# Fitting an antibody to an acidic site on a PRC-barrel protein

A lone tryptophan sits in a loop crowded with aspartates and glutamates on our target, a PRC-barrel domain-containing protein from Alphaproteobacteria. The binder was an antibody Fv. All structures and binding effects described here were computed, and none was measured.

Target: MDSIDSEGCDEDWDQDLADDLIGSSLLVGLTYVDPEGALLGRRQVFGIVETVDAEAGIVIRTGDGHAPFTVAPLLDAIEVGEPGLYQLADQDRVVENPDFTALFTVTRPRRN

Starting Fv: VH: QVQLQQPGAELVRPGASVKLSCKASGYTSSLARINWFKQRPDQGLEWIGRILTALSIEHYNQKFKDKAILTVDRSSSTAYMQLSSLTSEDSAVYYCTRTDSSSKLRGALYYWGQGTSVTVSS VL: DVVMTQTPLSLPVSLGDQASISCRSSQTVLDSSGNQYLHWYLQKPGQSPKLLIYKVSNRASGVPDRFSGSGSGTDFTLKISRVEAEDLGVYFCSQYAEVQYTFGGGTKLEIK

Predicted structure:
Amino acid sequence: MDSIDSEGCDEDWDQDLADDLIGSSLLVGLTYVDPEGALLGRRQVFGIVETVDAEAGIVIRTGDGHAPFTVAPLLDAIEVGEPGLYQLADQDRVVENPDFTALFTVTRPRRN
Amino acid sequence: QVQLQQPGAELVRPGASVKLSCKASGYTSSLARINWFKQRPDQGLEWIGRILTALSIEHYNQKFKDKAILTVDRSSSTAYMQLSSLTSEDSAVYYCTRTDSSSKLRGALYYWGQGTSVTVSS
Amino acid sequence: DVVMTQTPLSLPVSLGDQASISCRSSQTVLDSSGNQYLHWYLQKPGQSPKLLIYKVSNRASGVPDRFSGSGSGTDFTLKISRVEAEDLGVYFCSQYAEVQYTFGGGTKLEIK
Repeated sequence: MDSIDSEGCDEDWDQDLADDLIGSSLLVGLTYVDPEGALLGRRQVFGIVETVDAEAGIVIRTGDGHAPFTVAPLLDAIEVGEPGLYQLADQDRVVENPDFTALFTVTRPRRN
Repeated sequence: QVQLQQPGAELVRPGASVKLSCKASGYTSSLARINWFKQRPDQGLEWIGRILTALSIEHYNQKFKDKAILTVDRSSSTAYMQLSSLTSEDSAVYYCTRTDSSSKLRGALYYWGQGTSVTVSS
Repeated sequence: DVVMTQTPLSLPVSLGDQASISCRSSQTVLDSSGNQYLHWYLQKPGQSPKLLIYKVSNRASGVPDRFSGSGSGTDFTLKISRVEAEDLGVYFCSQYAEVQYTFGGGTKLEIK
């Protein structure tokens, strides 16, 4: 059974995970770096996943009245969240038992 | 080796409910999903729904949305399907299946339980 | 709603014959990424279905090379080049799309 894996299709889009994400909570850690890898900053985003698209990315509704936040559609970075309390240091906020978590590194120009 | 254990038979009365079990062994993936199927002798298989076992995220065939409730007991590695308001149309063999998190094998059903034969009799 | 139609409903053969089973979908199986999640199963009496072919033409582990699948769009075929006694049973095609499975009604392969 496990040996039906006859080619390198593992990089295919995981639509089943995409479907499970919609309507679930997602906690994202973002690390911003310059093209040489130097740290520019960090951000944490938490909310309910609205849409998942291989081109448009993962759209997260973060709260009442706020514009949705979009992250890259890197589904390989998505993990089932470990139960527990997560302190979002930059927001003075505690998130309890996120369904999914993800850590992304985003390369940006240093100008800012 | 993945194995899915289902009881062989259930005899139930019309109007009652039944809770079918599917005990998994050999599972190591946090993204494992259990699907449930109905098979009547003169008809093919019908998909009822699936549950992502780690998070209890459910998807249902609309036809079965008011008939079936999927749950999981993670401590015993057992998935359940509760069928309600039973009629003779619910007499069938019910299978559980398990799929791994693999995009290339999407929708391919490798691991099947042996099936539970449900008979609804008056 | 996708409908999968198999023909014939019953296929009597002699051992050693070639067998051909058709599966037609009411809608194209080809998704926007170019994938076709059309699969074939064999169910022997008193047993659960067993996967034979996945994604139109790929044999599952342990499946003899006398089994082959082909087709595209709405029309698909399973062929058995030389039928053996262990091949007898009911064959099903299935399609998976948008978190939905749809099975054909089955084709019974039996001895004349």

Binder residues carry HC (heavy chain) or LC (light chain), and all others belong to the target. Numbering is sequential along each chain. Each design was compared with its parent, the best design up to that point.

## Design 1: HC framework-side loops and LC CDR-L2

With HC H59→E, HC Y111→M and LC A60→I, predicted binding seemed far weaker than the parent's. No reliable pose emerged. HC H59, in CDR-H2, had rested against D19 and hydrogen-bonded to D20, where a glutamate would probably be repelled. HC Y111 had only grazed M1 and D2, and LC A60 had lacked steady contact, but no change was isolated.

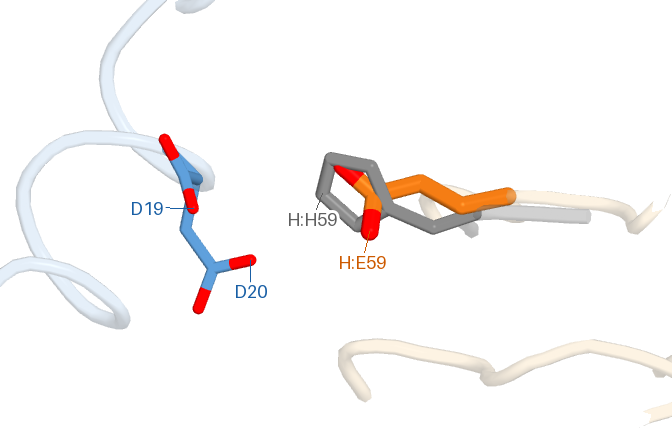
HC H59→E overlaid on the parent's pose near D19 and D20, with the old side chain gray, the new one orange and target residues blue. Throughout, dashed lines are the polar contacts of just the one model drawn; the description keeps to bonds found in a majority of the models.

## Design 2: LC position 101

There was reason to expect that LC Y101→R strengthened binding. The CDR-L3 tyrosine had made no lasting contact, whereas arginine formed a salt bridge with helical D16, plausibly supplying a useful countercharge. The pose also shifted: HC R50 gained a salt bridge with D19, and HC L52 reached F100. This design became the parent.

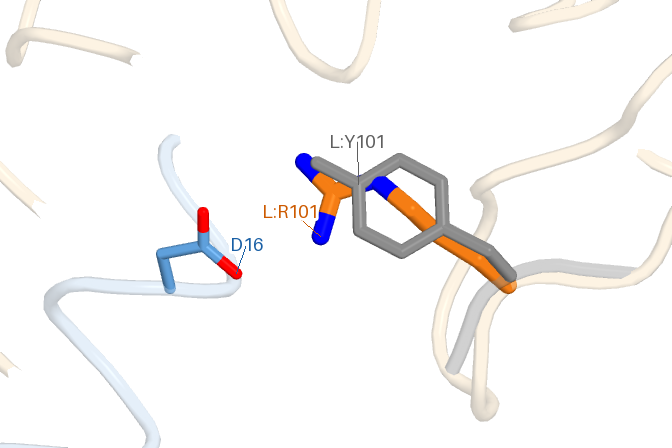
LC Y101→R beside D16, with the old binder overlaid on the new pose.

## Design 3: HC position 30

Evaluated next, HC S30→F was predicted to bind far more weakly than the parent. The CDR-H1 serine had sat against V80, and the variant could not be placed with confidence. A phenyl ring may have been too bulky there, even beside a hydrophobic partner.

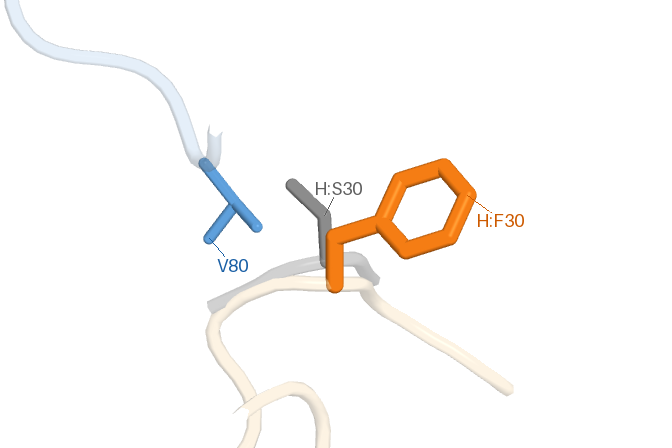
HC S30→F near V80.

## Design 4: HC position 50, LC positions 55 and 96

One would expect the variant with HC R50→Y, LC K55→R and LC Y96→F to bind far more weakly. It had no dependable pose. HC R50, in CDR-H2, had formed salt bridges with D16, D19 and D20, LC K55 had paired with D12, and LC Y96 had hydrogen-bonded to D16. Losing the arginine's charge was the likeliest cause, though it was not tested alone.

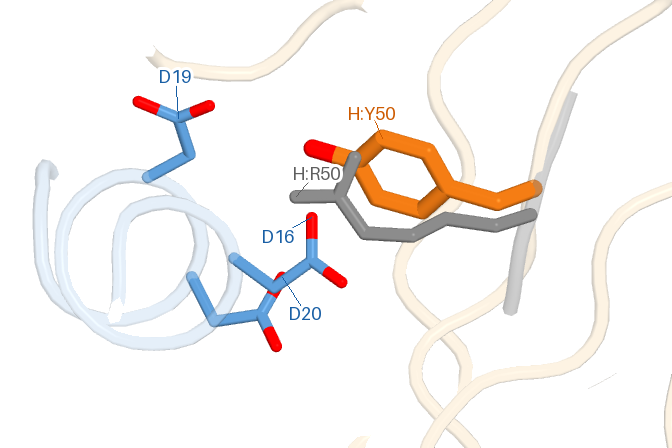
HC R50→Y overlaid on the parent's pose near D16, D19 and D20.

## Design 5: LC position 35

The LC N35→K variant showed improved predicted binding. The CDR-L1 asparagine had hydrogen-bonded to D12 and the E11 backbone. Lysine instead formed salt bridges with D10 and D12, suggesting that this acidic loop suited a charged partner better than a neutral one. LC D31 and LC S32 also settled against the tryptophan, W13, with the serine touching target A54 too. The change was carried forward.

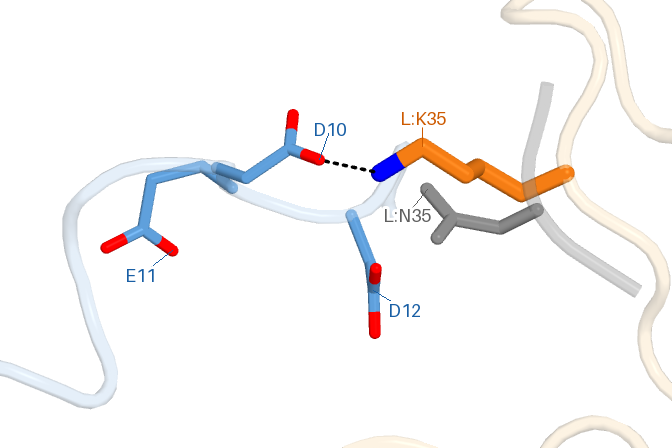
LC N35→K beside D10, E11 and D12.

## Design 6: LC position 32

In the model, the LC S32→G variant engaged the target about as strongly as the parent did. Glycine only brushed W13 and target A54, where the CDR-L1 serine had packed, so those contacts apparently contributed little. The parent was kept.

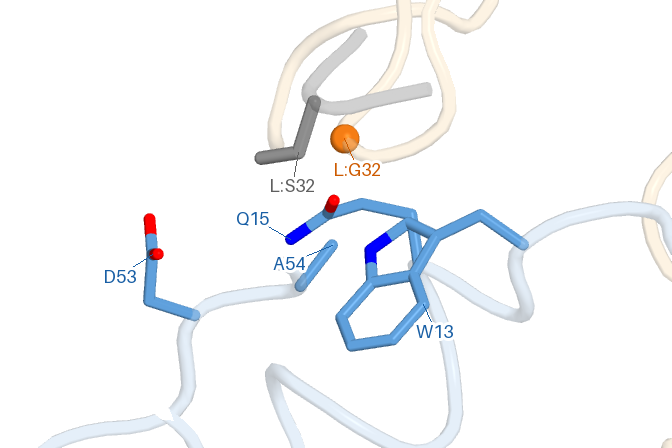
LC S32→G near target W13, Q15, D53 and A54.

## Design 7: HC position 55

Predicted binding strength for HC L55→N seemed lower than for the parent. The CDR-H2 leucine had nestled against V80, D99 and F100. Asparagine kept V80 and hydrogen-bonded to the D99 backbone but lost F100, while HC R50 traded D19 for D20. The new polar bond probably failed to repay the lost hydrophobic packing.

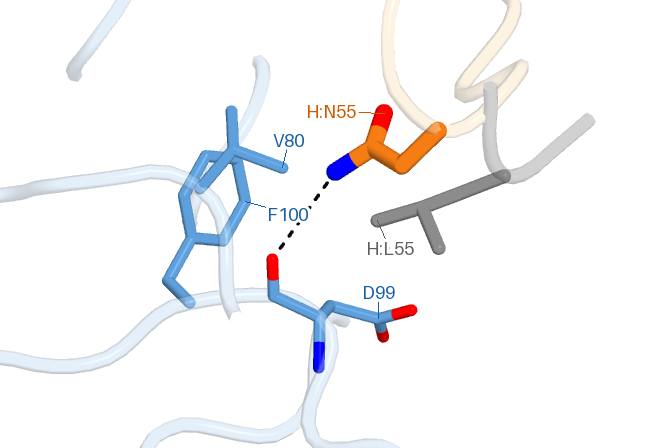
HC L55→N among V80, D99 and F100.

## Design 8: LC position 96

LC Y96→G was expected to make binding neither clearly stronger nor weaker. The CDR-L3 tyrosine had lain against Q15 and D16 and hydrogen-bonded to D16, and glycine kept none of this. HC R50 may have compensated by gaining a hydrogen bond to the D16 backbone and a salt bridge with D20. The parent stayed.

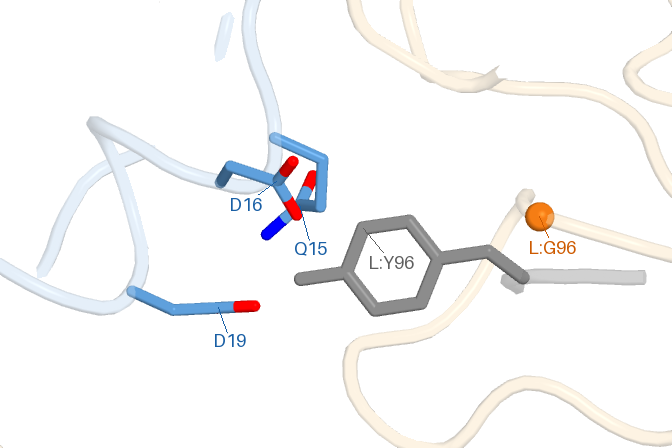
LC Y96→G near Q15, D16 and D19.

## Design 9: HC positions 30, 50 and 55

Evaluated together, HC S30→T, HC R50→S and HC L55→F gave far weaker predicted binding. No convincing pose was found. Serine could not reproduce the salt bridges from HC R50 to D16 and D19, and the other changes enlarged side chains already touching V80. Lost charge, crowding or both could have been responsible.

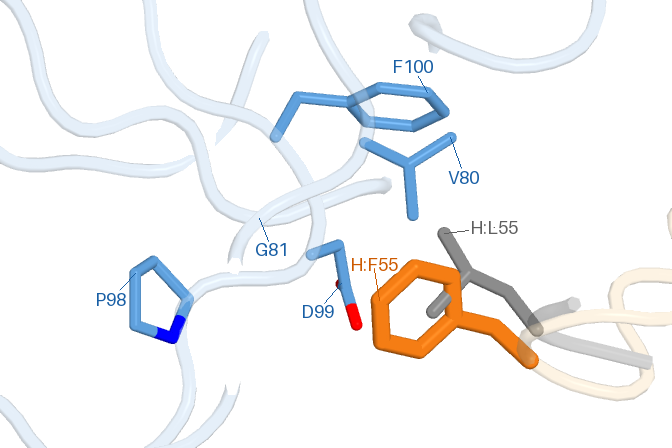
HC L55→F near V80, G81, P98, D99 and F100.

## Design 10: LC position 31

One would expect LC D31→T to bind far more weakly than the parent. The CDR-L1 aspartate had leaned on W13, and the variant's placement was uncertain. That contact did not explain the loss, especially as removing a negative charge might seem helpful against this target.

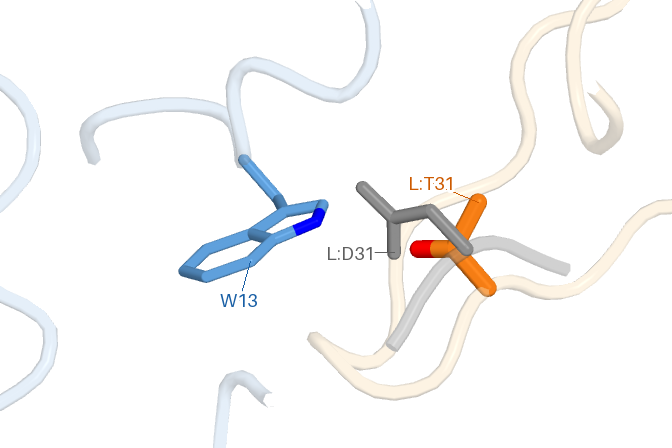
LC D31→T overlaid on the parent's pose beside W13.

## Design 11: HC position 33

The HC R33→D variant showed greatly reduced predicted binding. The CDR-H1 arginine had packed against D16 and formed a salt bridge with D20. Reversing its charge presumably turned attraction to this acidic helix into repulsion, and no trustworthy pose remained.

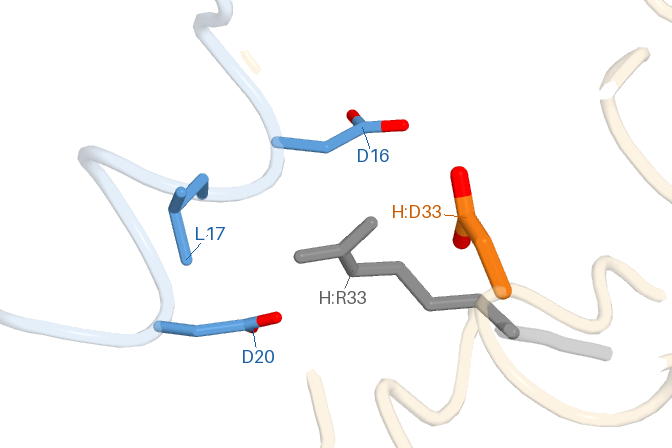
HC R33→D overlaid on the parent's pose near D16, L17 and D20.

## Design 12: HC positions 31 and 53, LC position 96

With HC L31→D, HC T53→P and LC Y96→S, the modelled binder engaged the target far less strongly. Its pose was unresolved. Design 8 had tolerated losing the tyrosine, which cast more suspicion on the HC changes. Aspartate put charge where HC L31 had skimmed hydrophobic L17, I78, V80 and F100. HC T53 had made no steady contact, but proline could have distorted CDR-H2.

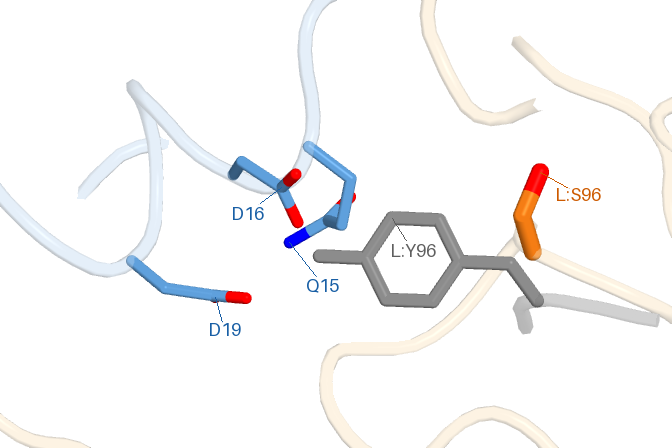
LC Y96→S near Q15, D16 and D19.

## Design 13: HC position 55

Predicted binding strength for HC L55→F alone seemed far below the parent's. Again no reliable pose formed, so this change could have sufficed to cause the loss in design 9. Together with the asparagine result, this suggested that the space beside V80, D99 and F100 needed a hydrophobic side chain of about leucine's size and shape.

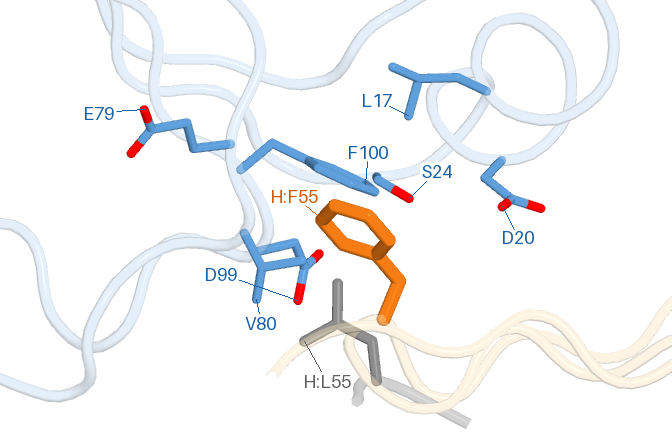
HC L55→F overlaid on the parent's pose near L17, D20, S24, E79, V80, D99 and F100.

## Design 14: HC position 52, LC positions 33 and 37

There was reason to expect that HC L52→R, LC S33→L and LC Y37→V together greatly weakened binding. The variant lacked a credible pose. HC L52 had packed against D20 and F100, where arginine might not fit despite its charge. Valine could not replace the hydrogen bond from LC Y37 to the W13 backbone, and leucine added bulk at LC S33, on the edge of W13. Their effects could not be separated.

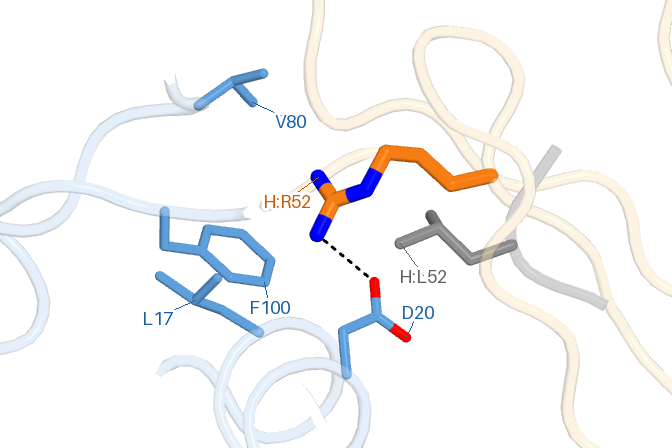
HC L52→R near L17, D20, V80 and F100.

## Design 15: HC positions 106 and 107, LC position 33

Evaluated as a set, HC R106→K, HC G107→S and LC S33→G were predicted to bind more strongly than the parent. In CDR-H3, lysine kept the arginine's salt bridge with D76, gave up those with E11 and D14, and added a backbone hydrogen bond to D12. HC S107 hydrogen-bonded to D12 through both backbone and side chain, whereas glycine had merely grazed D16. LC G33 made no steady contact, and LC S32 stopped packing on W13. A closer grip on D12 may have outweighed the losses, but no single change could be credited. All three were kept.

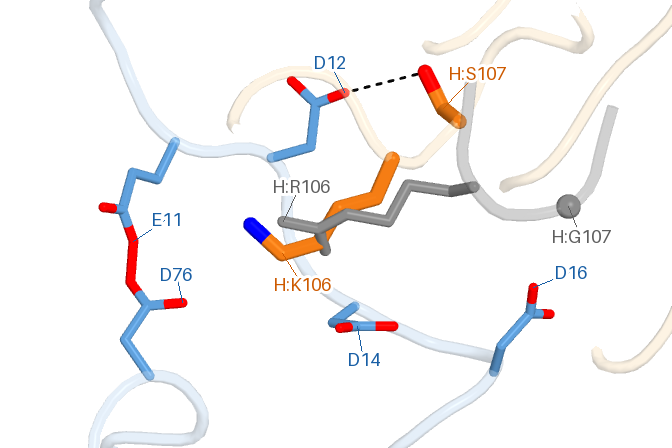
HC R106→K and HC G107→S near E11, D12, D14, D16 and D76.

## Design 16: LC position 55

One would expect LC K55→Y to bind more weakly than the parent. The CDR-L2 lysine had formed a salt bridge with D12. Tyrosine still touched D12 and gained a hydrogen bond to the W13 backbone, while LC Y37 moved its packing from D12 to Q15. These neutral contacts were apparently a poor exchange for the charge pair.

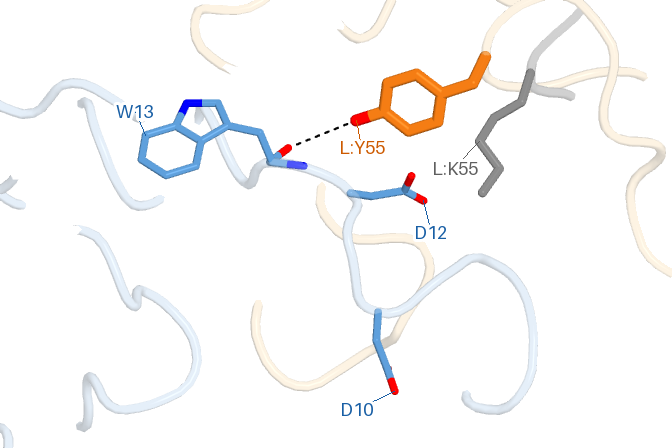
LC K55→Y near D10, D12 and W13.

## What the predictions favor

Design 15 was the best overall, with a confidently modelled interface and far stronger predicted binding than the starting Fv. It carried LC Y101→R, LC N35→K, HC R106→K, HC G107→S and LC S33→G.

Final Fv: VH: QVQLQQPGAELVRPGASVKLSCKASGYTSSLARINWFKQRPDQGLEWIGRILTALSIEHYNQKFKDKAILTVDRSSSTAYMQLSSLTSEDSAVYYCTRTDSSSKLKSALYYWGQGTSVTVSS VL: DVVMTQTPLSLPVSLGDQASISCRSSQTVLDSGGKQYLHWYLQKPGQSPKLLIYKVSNRASGVPDRFSGSGSGTDFTLKISRVEAEDLGVYFCSQYAEVQRTFGGGTKLEIK

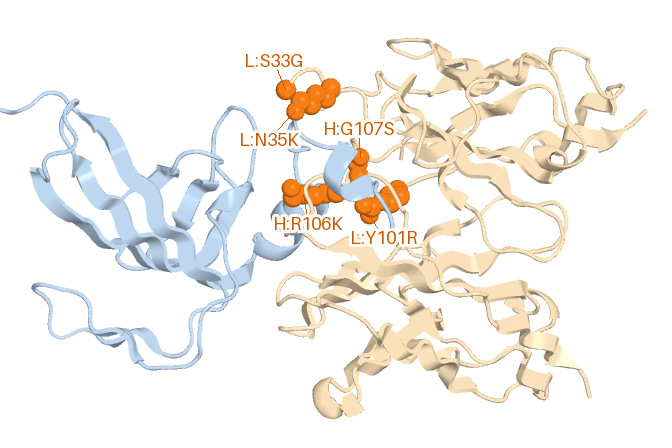
The final complex, with the target pale blue, the binder pale orange and the changed side chains as orange spheres.

The predictions favored positive charge aimed at particular carboxylates. HC R33, HC R50 and LC R101 met the helix bearing D16, D19 and D20, supported by hydrogen bonds from HC H59. LC K55 paired with D12, and HC K106 with D76, while HC S107 added hydrogen bonds to D12. Lysine was also preferred at LC 35, although its salt bridges were not among the final model's steady contacts.

Around V80 and F100, the models favored moderate bulk: a small side chain at HC 30 and leucine at HC 55, alongside HC L52 and HC I57. The side chains of LC S32 and LC Y96 were individually dispensable, whereas LC D31 seemed worth keeping for reasons that remained unclear. The predictions argued against acids facing the acidic helix, aromatic rings at HC 30 or HC 55, and trading an established salt bridge or hydrophobic contact for a neutral hydrogen bond.